# Nanobody variants against a BD-FAE-like domain-containing protein

The target is a BD-FAE-like domain-containing protein from Actinomycetes.

Target sequence: MSAHVFAEPAGSGPLRLDLHLPTAHDPLGSLPPLVVFVHGGGWRAGDRGTFVPTMHGEPSPFARIAAAGMAVASVDYRLSGDAVFPAQVDDVRAALAWLRAHAGDLGVDGSRVVLWGESAGATLAALVALEPDSGVSGLVDWYGPADLEALAAALGQSADPATREAGWLGHPISADPARARAASPRHQVRPGAPPTLIAHGLADEAVPHSQSELFAATLTGVGAPVELTLVPAAGHLWQGDVDRDSLLEAAIAFCVRVLR

Starting nanobody, numbered sequentially along the chain: QLQLVESGGGLVQPGGSLRLSCEASGSIFMKLFLAWYRQAPGKQRELVAWIGIQGWSGYADSVKGRFTISRDNAKNTVYLQMNSLRPEDTAIYYCAAMDHGGEASTTHWGKGTPVTVSS

All structures and effects on binding are computed predictions, not measurements.

## Candidate 1: H100T

Binder H100, in CDR3, hydrogen-bonds to the backbone of target P161 and rests against target A162 and G167. The model says H100T greatly weakens the interface.

No reliable complex is predicted. Threonine is probably too short to span the gap that histidine fills. The starting sequence remains the working design.

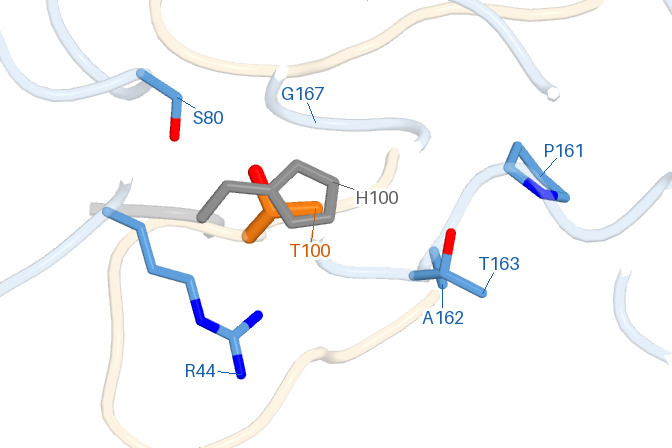
Binder H100T near target P161, A162 and G167, with the old side chain gray, the new one orange and target residues blue. These views use one predicted model apiece and draw its polar contacts as dashes; the text follows the consensus of the predictions, so the two can differ.

## Candidate 2: M30S and Q54F

Binder M30, in CDR1, has no consistent target contact, while Q54, in CDR2, touches target V84. Assessed together, M30S and Q54F are predicted to underperform the working design by a wide margin.

The model cannot place this binder confidently, so contacts cannot show which mutation is responsible. Neither is kept.

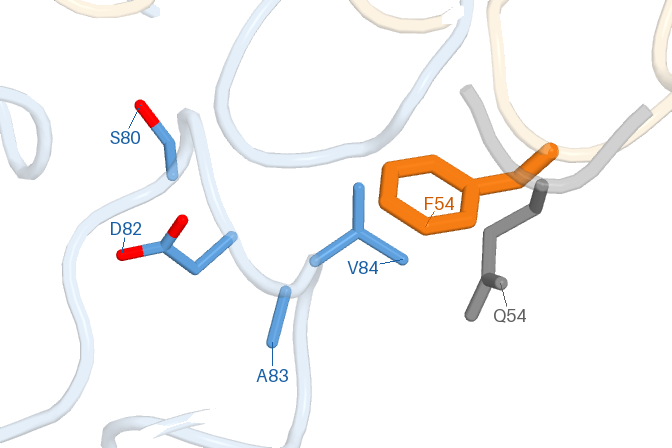
Binder Q54F beside target D82, A83 and V84.

## Candidate 3: A104Q and S105I

In the binder's CDR3, A104 grazes target R44, and S105 hydrogen-bonds to it. The variant with A104Q and S105I shows a gain in predicted affinity and becomes the working design.

Q104 remains peripheral. I105 gives up the hydrogen bond but lies against target R44, A162, T163 and R164. Binder H100 trades its contact with target A162 for a hydrogen bond to the T163 backbone. Broader packing by isoleucine is the likely benefit, although neither mutation is tested alone.

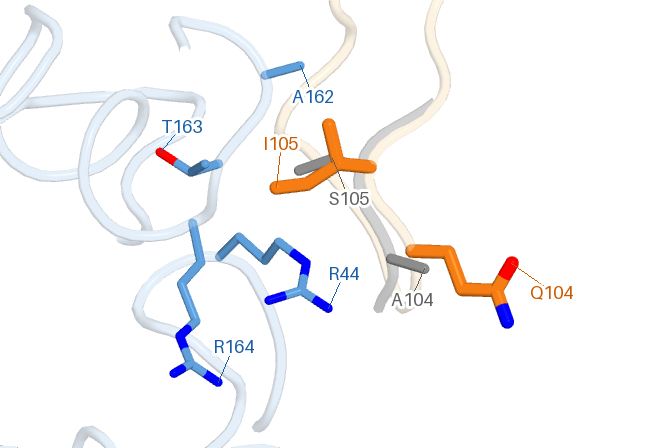
Binder A104Q and S105I with target R44, A162, T163 and R164.

## Candidate 4: M98I

Binder M98, in CDR3, sits against target P161 and A162. Computationally, the binder carrying M98I binds more favorably than the working design, and the mutation is carried forward.

I98 touches the same two residues. Nearby, binder F33 shifts from target P161 to A166, and binder W50 picks up P161. A branched, less flexible side chain may fill this nonpolar spot at a smaller cost in conformational freedom.

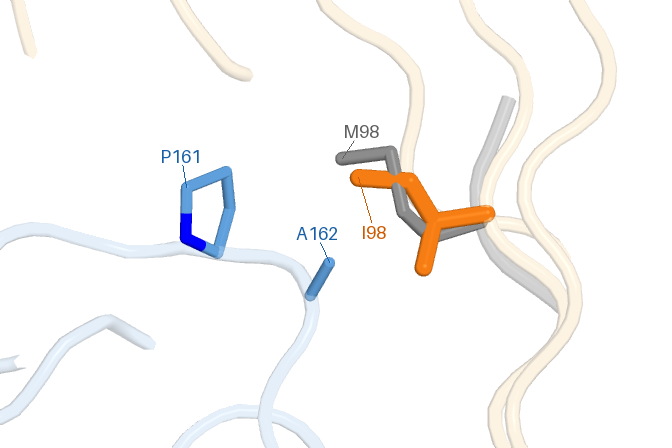
Binder M98I beside target P161 and A162.

## Candidate 5: F33Q and G102A

Binder F33, in CDR1, covers target A166, G167 and G170, while G102, in CDR3, hydrogen-bonds through its backbone to target R44. It would seem that F33Q with G102A leaves predicted affinity far lower, so the working design stands.

No dependable binding mode emerges. Replacing an aromatic ring with a polar amide could cost packing, but the alanine may also contribute.

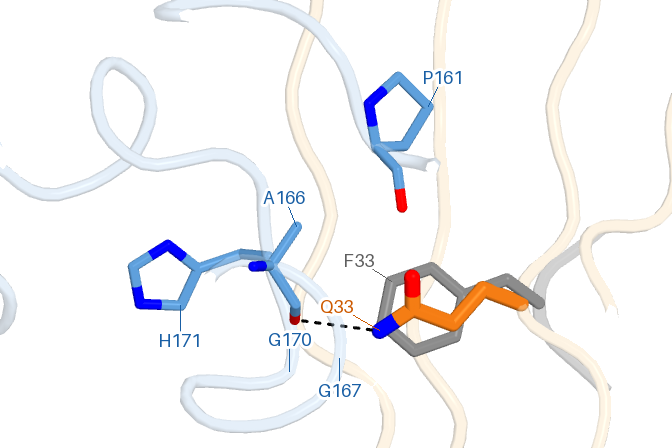
Binder F33Q near target P161, A166, G167 and G170.

## Candidate 6: H100Y and G102E

Binder H100 now hydrogen-bonds to the backbones of target P161 and T163 and touches G167, while binder G102 bonds to target R44. The model says H100Y with G102E leaves interface strength about the same, and the pair is not adopted.

Y100 retains the P161 bond and G167 contact but loses T163. E102 keeps one of two hydrogen bonds to R44 and reaches target A45 and L79, while binder G101 adds a bond to R44. These gains and losses plausibly cancel.

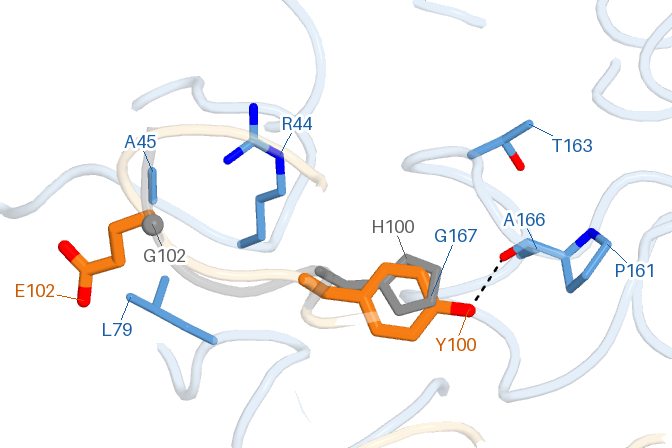
Binder H100Y and G102E with target R44, A45, L79, P161 and G167.

## Candidate 7: E103S and I105P

In CDR3, binder E103 bonds through its backbone to target R44, and binder I105 contacts target R44 and A162 through R164. On assessment, E103S with I105P is expected to fall far short of the working design, which stays.

S103 preserves the backbone bond, but P105 touches only R44, and binder G102 loses one bond to that arginine. The reduced packing at position 105 looks like the main cost.

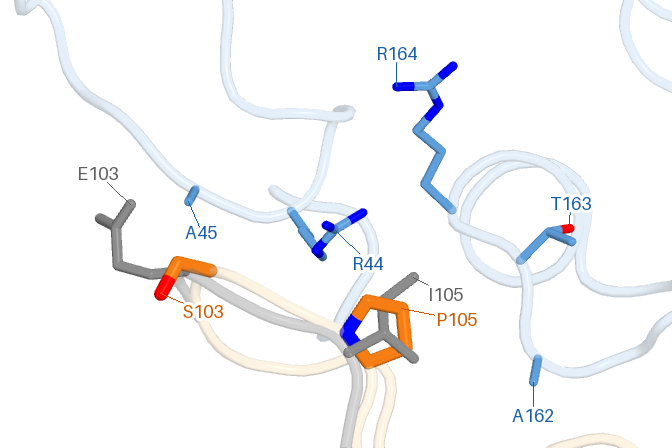
Binder E103S and I105P near target R44, A45 and A162 through R164.

## Candidate 8: H100Y

Binder H100, the partner of target P161, T163 and G167, now changes alone. Variant H100Y shows essentially no change in predicted affinity, so histidine stays.

Tyrosine again keeps the P161 bond and the G167 contact without the T163 bond. Set beside threonine, this suggests that the site suits a ring bearing a hydrogen-bond donor.

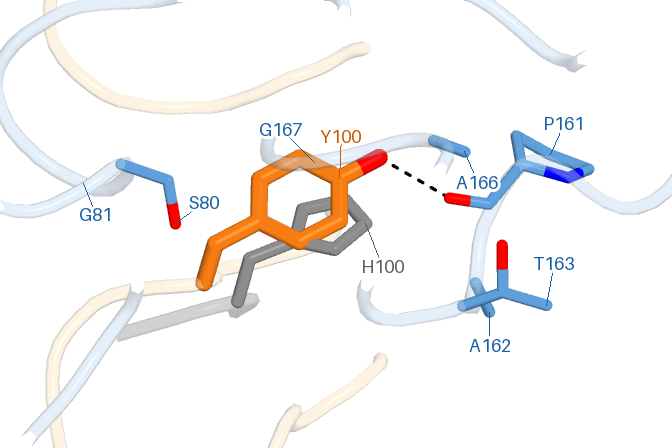
Binder H100Y among target P161, T163 and G167.

## Candidate 9: W50Y and G102R

Binder W50, in CDR2, spans target P161, H171, P172 and A175, and binder G102 bonds to target R44. Computationally, the binder carrying W50Y and G102R binds much less favorably than the working design and is set aside.

Y50 reaches only H171 and P172. R102 touches target L79 and forms a salt bridge with target D82, while the hydrogen bonds to R44 rearrange: binder positions 102 and 103 each lose one and G101 gains one. The smaller ring, the altered loop or both may outweigh the new charge pair.

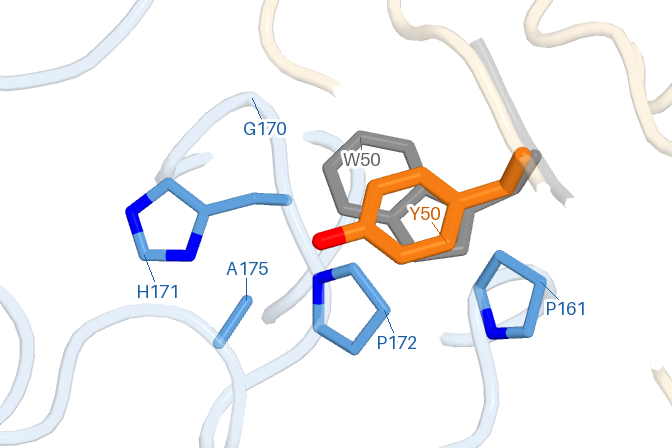
Binder W50Y with target P161, H171, P172 and A175.

## Candidate 10: I105P

Binder I105 lies against target R44, A162, T163 and R164. By itself, I105P appears to leave modelled affinity much lower, and isoleucine is retained.

Proline again contacts only R44. Its ring folds back onto the backbone, probably limiting its reach and constraining the loop. This mutation is enough to account for a loss like that of candidate 7.

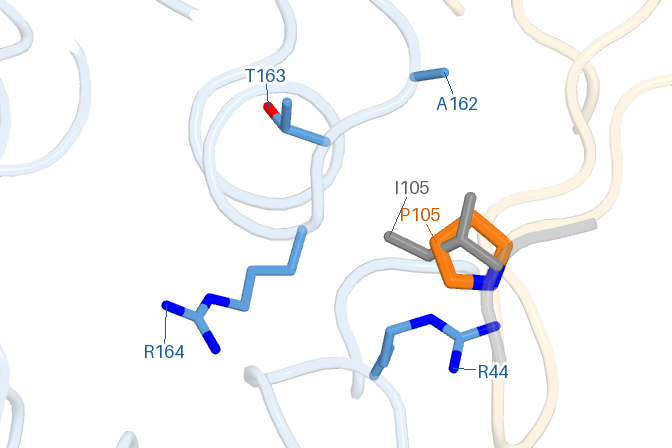
Binder I105P beside target R44, A162, T163 and R164.

## Candidate 11: H100F and Q104P

Binder H100 bonds to the target backbone at P161 and T163, whereas binder Q104 only brushes target R44. According to the model, H100F with Q104P sharply weakens the interface, so both are dropped.

The binder's placement is uncertain. Phenylalanine lacks the donor that histidine and tyrosine share, and proline could distort CDR3, but the two effects cannot be separated.

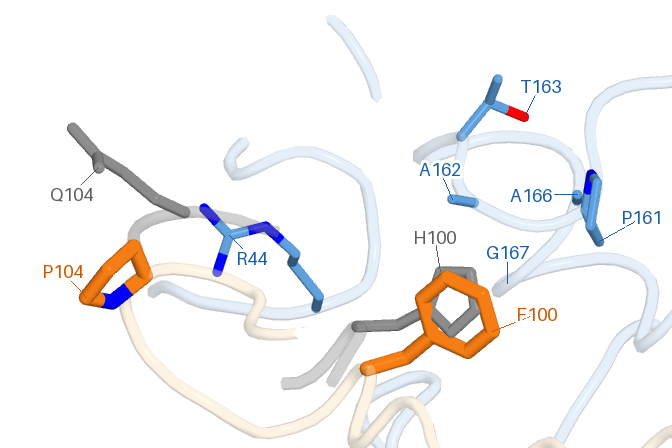
Binder H100F and Q104P near target R44, P161, T163 and G167.

## Candidate 12: F33G and I98F

Binder F33 contacts target A166, G167 and G170, and binder I98 contacts target P161 and A162. Assessed as a pair, F33G and I98F are predicted to perform far below the working design, which is unchanged.

There is no trustworthy structure to inspect. Glycine may leave a cavity, and phenylalanine may crowd a spot that accommodates methionine or isoleucine.

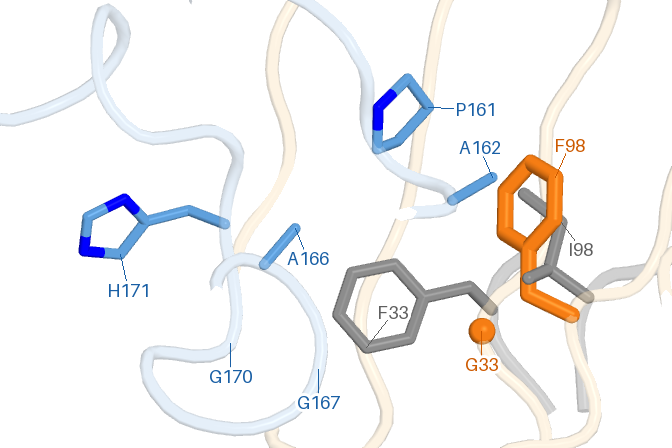
Binder F33G and I98F with target P161, A162, A166 and G170.

## Candidate 13: M30S and G52N

Neither binder M30, in CDR1, nor G52, in CDR2, touches the target consistently. The variant with M30S and G52N gains predicted affinity and becomes the working design.

S30 still has no regular partner, but N52 rests on target G170 and hydrogen-bonds to its backbone. Binder F33 moves from target A166 and G170 to P161, which binder W50 releases. The asparagine's bond is the likelier source of the gain, though an indirect effect of S30 remains possible.

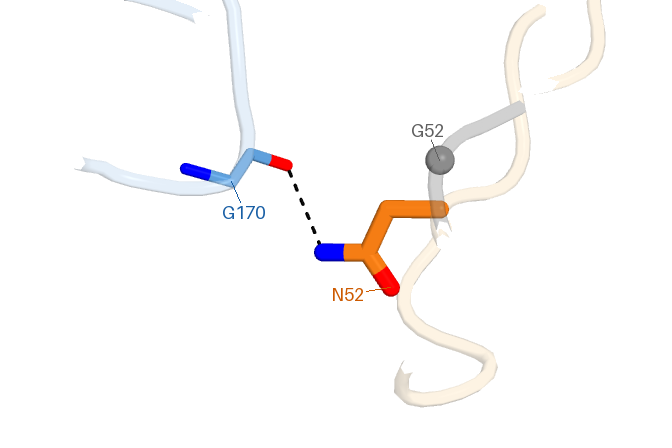
Binder G52N beside target G170.

## Candidate 14: I53N

Binder I53, in CDR2, leans on target D82. Computationally, the binder carrying I53N binds comparably to the working design, so I53 stays.

N53 only skims target G81. Binder F33 and W56 gain contact with target G170, while binder G102 loses one bond to target R44. Position 53 may contribute little, or these shifts may compensate.

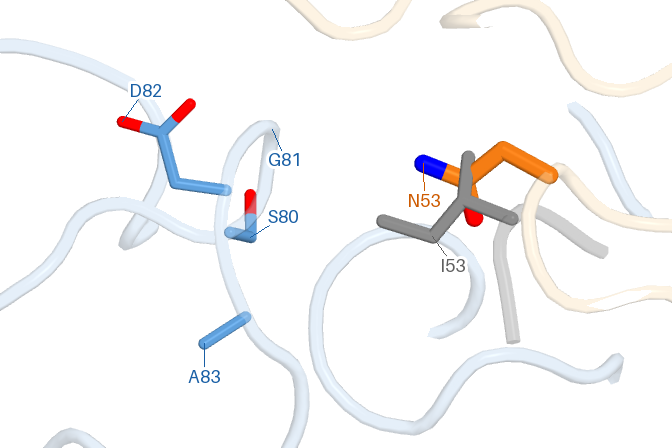
Binder I53N near target G81, D82 and A83.

## What the predictions favor

The best design carries M30S, G52N, M98I, A104Q and S105I. Its interface is modelled with confidence, and it is predicted to bind far better than the start.

Final sequence: QLQLVESGGGLVQPGGSLRLSCEASGSIFSKLFLAWYRQAPGKQRELVAWINIQGWSGYADSVKGRFTISRDNAKNTVYLQMNSLRPEDTAIYYCAAIDHGGEQITTHWGKGTPVTVSS

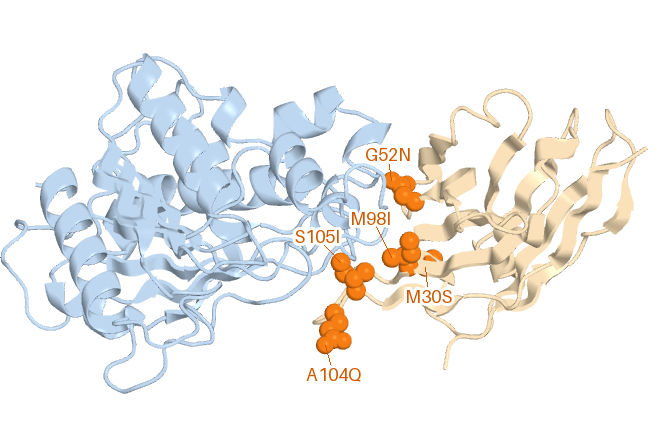
The final complex, with the target pale blue, the binder pale orange and side chains that differ from the start as orange spheres.

The predictions favor nonpolar packing along target P161 to R164, supplied by binder F33, framework L47 and isoleucines at 98 and 105. They also favor hydrogen bonds to the target's backbone: histidine or tyrosine at binder position 100 for P161, and probably asparagine at 52 for G170.

Around these contacts, binder W50 covers target H171 and P172, binder W56 meets target V84 and R179, and binder K31 pairs with target D82. The backbone of binder residues 102 and 103 holds target R44. Binder K31, L47 and W56 are never varied, so their importance is inferred from contacts alone.

The model disfavors threonine at binder position 100 and proline at 105. Replacing F33 or shrinking W50 also looks risky, as do Q54F, I98F and Q104P, although that evidence comes only from paired mutations.